The target was the outer membrane protein assembly factor BamD from Ichthyocystis, or possibly one domain of it.

Target sequence: MRRFFLAVASVLALSGCAYLESVDVGPDLPPSSLYRMAQDDLDSGDYASAVRYYEALSNRFPNSTLTRNGEIELAYAYYKSDDPDQALAVCERFLRIYPTDKHADYALYLKALILYERDHYLLYAIAKQSPADRDPRSLQESFLAFKELVTKYPNSVLKRDAEKYMLDIDFLLAKHDLDVAIFYLEHSAYSAALSRFQSVIVNHPNSPLRKNALEKVAYCYNKMGMKQLALDTEKIISSNYPKTHK

Starting nanobody (VHH) sequence: QVQLVESGGGLVQAGGSLRLSCAVSGRRFSRLNMGWFRQAPGKEREFVAGIAGFFDPTYVADSAKGRFTISRDNAKNSVYLQMDSLKPEDTALYYCAAADYSGNVNFGNPRDYQYWGQGTQVTVSS

Computed backbone of the complex, before any changes:
Amino acid sequence: MRRFFLAVASVLALSGCAYLESVDVGPDLPPSSLYRMAQDDLDSGDYASAVRYYEALSNRFPNSTLTRNGEIELAYAYYKSDDPDQALAVCERFLRIYPTDKHADYALYLKALILYERDHYLLYAIAKQSPADRDPRSLQESFLAFKELVTKYPNSVLKRDAEKYMLDIDFLLAKHDLDVAIFYLEHSAYSAALSRFQSVIVNHPNSPLRKNALEKVAYCYNKMGMKQLALDTEKIISSNYPKTHK
Amino acid sequence: QVQLVESGGGLVQAGGSLRLSCAVSGRRFSRLNMGWFRQAPGKEREFVAGIAGFFDPTYVADSAKGRFTISRDNAKNSVYLQMDSLKPEDTALYYCAAADYSGNVNFGNPRDYQYWGQGTQVTVSS
């Protein structure tokens, strides 16, 4: 009875899977037909179907120039079909195999965007509870991917948008360090707080949060009995952020 | 082949608005980099605004920043240039251009665009 049910279930499952795969793609299509069908589906917004045709092209004809040309389109189709992990895997594979391809800037951009979206949500969702326990690694990796795009492809149409993301990421990373430092302050851990405020000053020198971090460094020095260092820090603040009467 | 047809040009009073359209024929519209250029008599063709394929990042030249907006409608295979607060110096023949997506495309360089429209005249009177 169990062997009969397993055999029937296996036959039904295999038949269902084989039927769906056969109907969706077709086993004997040439690479140009797979590529055209994938692009038609991509252009019409049928991203799940586009993925099937791009994957068939990649699996059946791995050495075709059409497969190479379709890889970034496949990554985009994965991303648009709400599969960012597969989109990222395709981008990373493409960059590893074809690091100088004319679409490498697009692969870097999509990789960086996926990483930005991954940790950006987590930072805002989790930071309320314990900012000291959060590591914004995906945001750091996103920044590096956008930076690589900007430095290697200075004429890319994606450059200005990548630069805007880099500014936003720099602010978020500085804010993360600031929030961690404030958490240490609230627990009277002045030495740990000082270290994190100093990280903002050193690692994010153009951040709008730099002045606030300097003010908190001076505060930490005062609480630690280091009055001369606090005064030296106040001189830096006055020099770098002079008050205006207008 | 990709064919581009501009429309929406005309005569408008200074401070007024126009919306230029570029109808794009052919496959891959959502994947094309699109640009608007203009050329006044006796001047070189200059970049006005661009929109990249896929994620639609946009760029507007400094001379038009804050006044012009580029957008696309993939359902209509069309690119638009919304021109507000028009000035007499905006008077020119406006061209739509398209390029295959590439990391080495310079939006501001006309030689990076493979396809061009015929142009539509915009005249701004005082």

The site was largely helical, with hydrophobic surface at Y76, Y79, Y106, Y109, V157 and L158, acidic groups at D43, E73 and D105, and a loop carrying K102 and H103. Numbering is sequential along each chain, without an antibody scheme.

All structures and binding effects here were computed, not measured. Each candidate was made from, and compared with, the template: the best design up to that point.

## Candidate 1

Introduced into the binder, Y101→E and G103→Q lowered predicted affinity. In CDR3, Y101 had rested against target H103 and Y106, whereas glutamate sat near the like-charged target E73. G103 had formed backbone hydrogen bonds with target K102, D105 and S156, while glutamine only grazed V157. Either change could have been responsible.

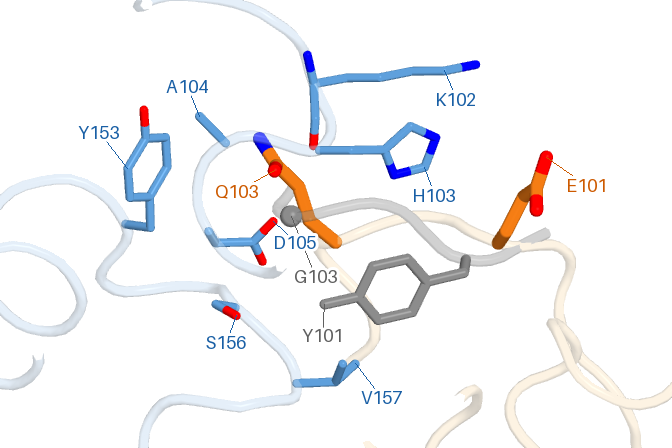
G103→Q and Y101→E near target K102, H103 and D105, with old side chains gray, new ones orange and target residues blue. Here and below, any dashes link polar atoms that lie close in one sampled model; the text counts only contacts that most of the models share.

## Candidate 2

In the calculations, R28→K, N33→R and F55→G appeared to compromise binding severely. In CDR1, R28 had brushed target D43 and N33 had met V157; in CDR2, F55 had lain against target Y76, Y106, Y109 and L110. No reliable pose emerged. Losing the ring was a plausible cause, but was not tested alone.

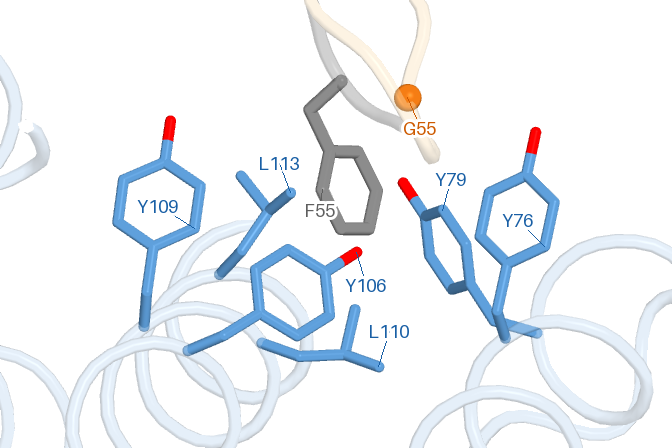
F55→G beside target Y76, Y106, Y109 and L110.

## Candidate 3

Against the target, F54→S, P57→I and S102→T made for a much worse predicted binder. F54 had packed against target Y76 and Y106, and P57 against L158 and D161, while binder S102 made only glancing contact. The candidate could not be placed with confidence, perhaps because CDR2 had lost packing surface.

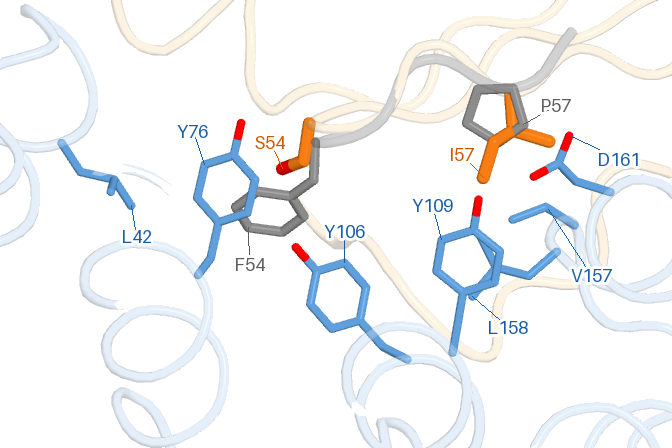
F54→S and P57→I near target Y76, Y106, L158 and D161.

## Candidate 4

In our computational screen, F55→L and G103→S were predicted to strengthen binding. Leucine kept contact with target Y76, Y109 and L110 and exchanged Y106 for Y79, suggesting that this hydrophobic patch did not require a ring. S103 lost glycine's backbone bonds, so the contacts did not fully explain the gain. Both mutations entered the template.

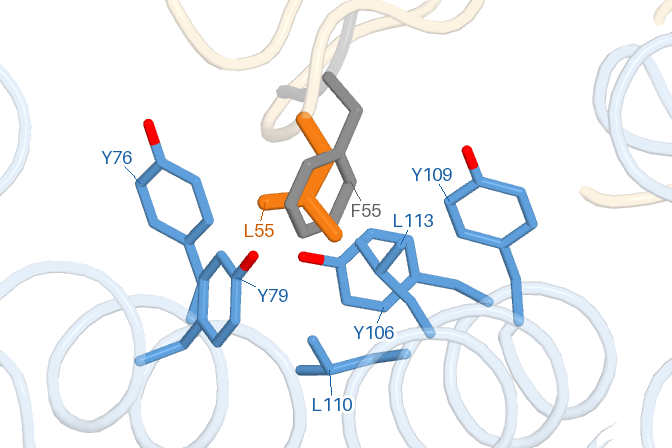
F55→L among target Y76, Y79, Y109 and L110.

## Candidate 5

The form carrying Y59→K, S103→N and F107→L performed far worse than the template in the predictions. N103 gained hydrogen bonds to target K102 and D105, and L107 still met target V157. However, K59 lost tyrosine's contact with target R160, possibly through charge repulsion, and F54 and P57 in the same CDR2 loop also lost contacts.

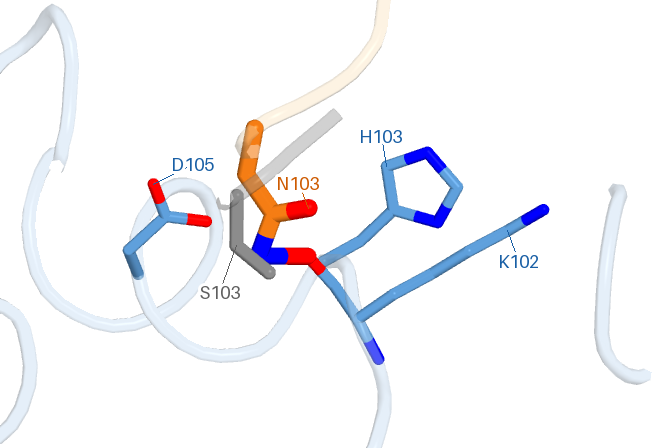
S103→N beside target K102, H103 and D105.

## Candidate 6

Introduced together, F54→P, L55→R and Y59→W sharply reduced predicted affinity. F54 and L55 had covered the target's tyrosine cluster, and Y59 had leaned on target R160. No dependable pose was found. Proline may have distorted CDR2, or arginine may have been ill suited to the hydrophobic patch.

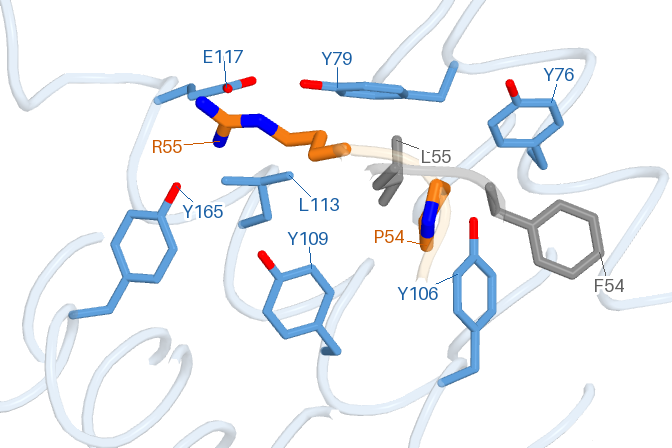
F54→P and L55→R, laid onto the template's pose, near target Y76, Y79, Y106 and Y109.

## Candidate 7

According to the calculations, Y101→R appeared to compromise binding greatly. Tyrosine had packed against target H103, whereas arginine found no stable partner. This single mutation suggested that a flat ring suited the spot better than a long, flexible, charged chain.

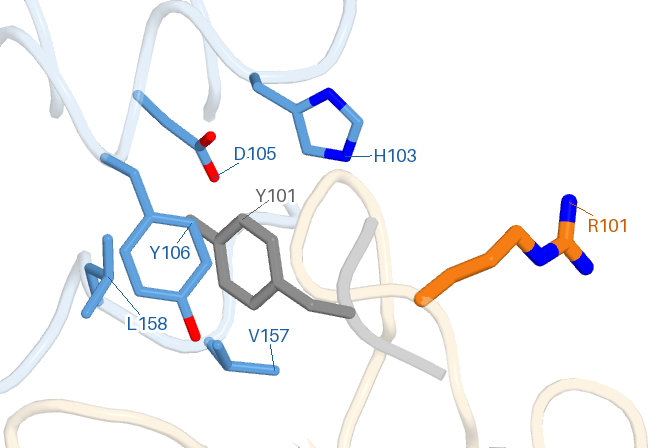
Y101→R near target H103, D105 and Y106.

## Candidate 8

N33→V made for a better predicted binder. Asparagine at this CDR1 position had only skimmed target V157 in the template, while valine packed against it, probably a better match for a nonpolar neighbor. Binder Y101 also gained packing with target D105 and V157, and binder R31 recovered a salt bridge to target E73. V33 was carried forward.

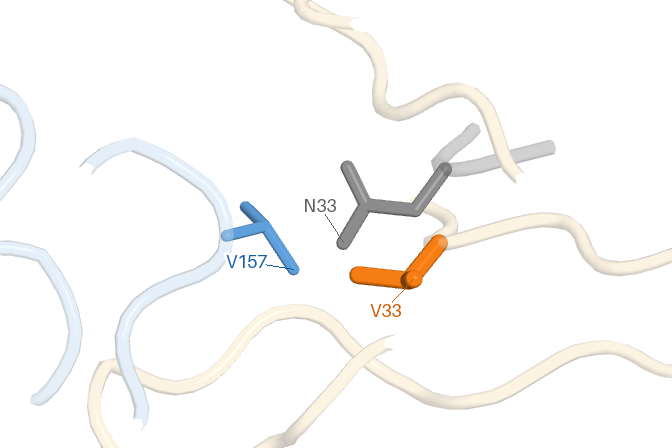
N33→V beside target V157.

## Candidate 9

In the screen, R31→N, Y101→F and N106→D were predicted to weaken binding. N31 gave up the salt bridge to target E73. F101 still touched target H103 but lost tyrosine's hydrogen bond to D105. Binder position 106 remained marginal against target N155, so the two lost polar interactions were the likelier causes.

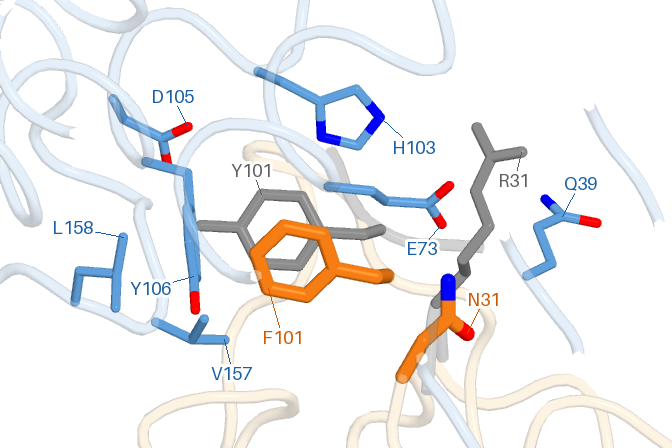
Y101→F and R31→N near target E73, H103 and D105.

## Candidate 10

The Y101→R form, now with V33 present, was computed to perform far worse than the template. Tyrosine had contacted target H103, D105 and V157 and hydrogen-bonded to D105; arginine merely grazed K102. Better packing at binder position 33 had evidently not made the tyrosine dispensable.

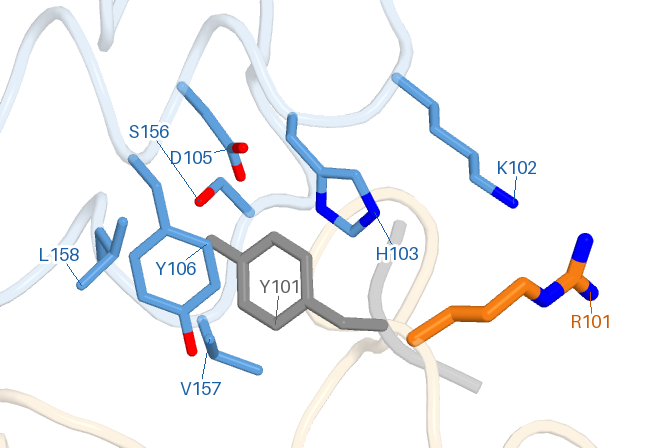
Y101→R near target K102, H103, D105 and V157.

## Candidate 11

Placed in the binder, F54→L and Y101→R gave a much lower predicted affinity. Leucine retained target Y76 and Y106 but lost E73. This time R101 formed a salt bridge with target D105, yet binder V33 and S103 lost contacts with target V157 and K102, respectively. The charge pair apparently could not make up for these losses.

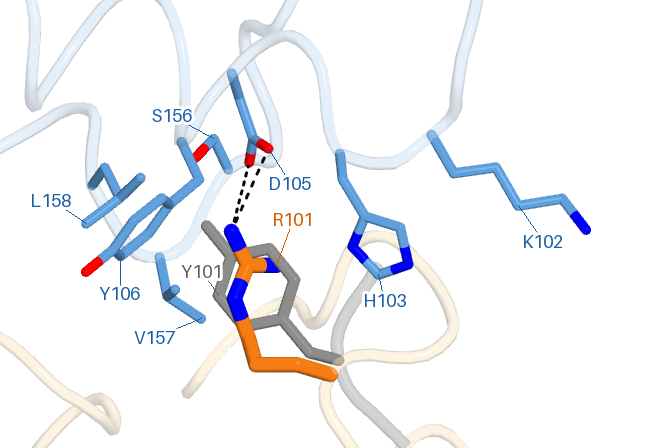
Y101→R beside target K102, H103 and D105.

## Candidate 12

As modelled, S30→R and F54→K appeared to compromise binding. R30 traded serine's hydrogen bond to target D43 for simple packing. K54 still lay along target Y76 and Y106, presumably through its hydrocarbon stem, but no longer touched E73. Binder R31 also lost its salt bridge to that glutamate, which may have contributed.

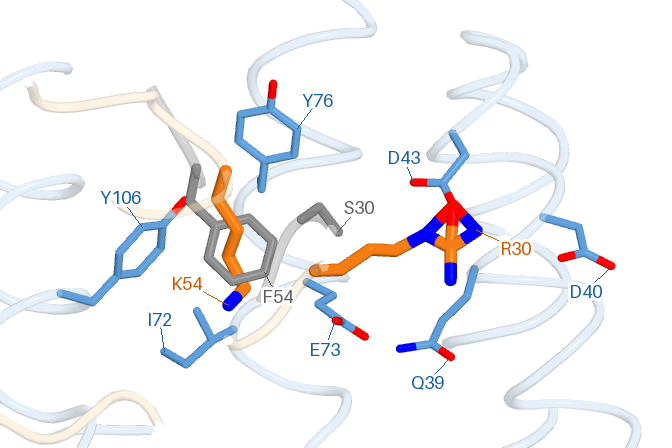
F54→K and S30→R near target D43, E73, Y76 and Y106.

## Candidate 13

R28→S and Y101→T made for a far worse binder in the predictions. R28 had formed salt bridges with target D40 and D43 and a hydrogen bond with Q39; serine scarcely reached D43. T101 made only a backbone hydrogen bond to target H103, without tyrosine's packing. Both replacements were probably too short to preserve the old contacts.

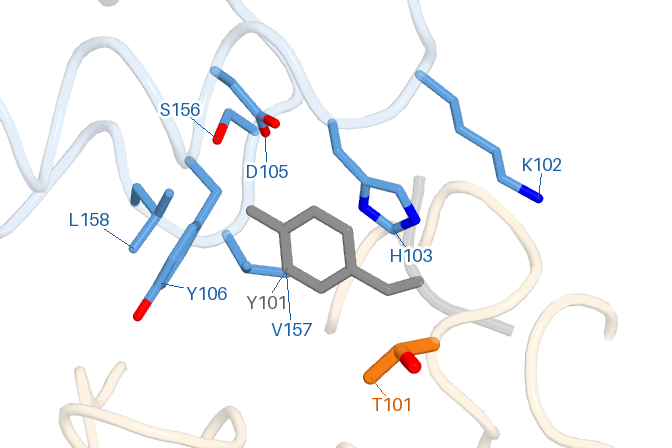
Y101→T near target H103, D105 and V157.

## Candidate 14

In our screen, R28→F, R31→K and G108→E were predicted to strengthen binding. F28 surrendered arginine's salt bridges but lay across target Q39, L42, D43 and E73. K31 kept the bridge to target E73, adding packing with I72 and H103 and a hydrogen bond to the N69 backbone. In CDR3, where glycine had lacked a steady partner, E108 formed a salt bridge with target R160. Any of the three might have helped, and all joined the template.

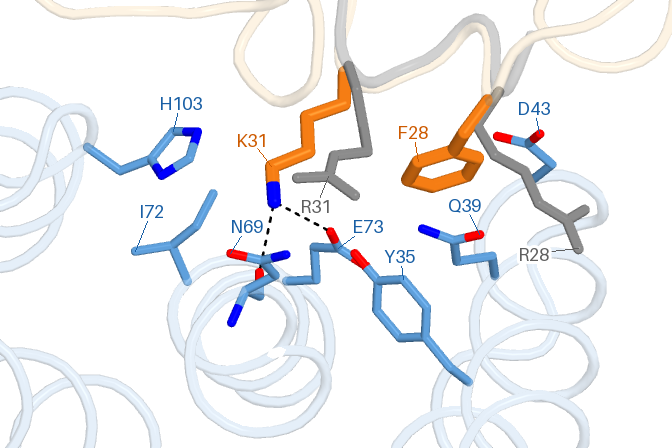
R31→K and R28→F near target Q39, D43, N69 and E73.

## Candidate 15

The P57→W form was predicted to perform worse than the template. Proline had touched target L158; tryptophan also reached Y106, Y109 and D161 and hydrogen-bonded to Y109. However, binder V33 lost target V157, and binder L55 lost target Y106 and L113. The bulky ring seemed to win its contacts at its neighbors' expense.

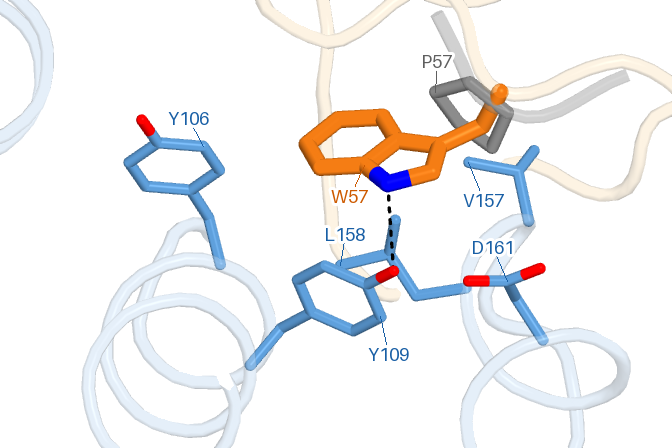
P57→W among target Y106, Y109, L158 and D161.

## What the predictions favored

Candidate 14 was the best design, with far better predicted binding than the start. It carried R28→F, R31→K, N33→V, F55→L, G103→S and G108→E.

Final sequence: QVQLVESGGGLVQAGGSLRLSCAVSGRFFSKLVMGWFRQAPGKEREFVAGIAGFLDPTYVADSAKGRFTISRDNAKNSVYLQMDSLKPEDTALYYCAAADYSSNVNFENPRDYQYWGQGTQVTVSS

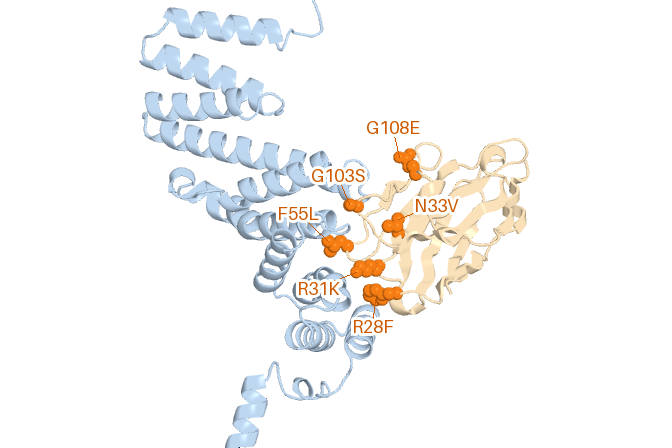
The final complex, with the target pale blue, the binder pale orange and side chains that differ from the start as orange spheres.

The predictions favored a hydrophobic center, with binder F54 and L55 on the target's tyrosine cluster, a compact P57 against target L158, and binder V33, A52 and F107 around target V157. At binder position 101 they favored tyrosine, which combined ring packing with a hydrogen bond to target D105. Single mutations supported the choices at 33, 57 and 101; the other preferences were inferred from contacts or grouped mutations.

Around this center, the favored binder offered a positive side chain at 31 for target E73, a phenylalanine at 28 near target L42, and a small residue at 103 bonded to the target K102 backbone. It met target R160 with a tyrosine at 59 and a glutamate at 108.

The changes most clearly to avoid were arginine at 101 and tryptophan at 57. Every combination that replaced F54, Y59 or Y101, or put glycine or arginine at 55, was also predicted to bind worse. Extra contacts at one position were not enough when established packing was lost elsewhere.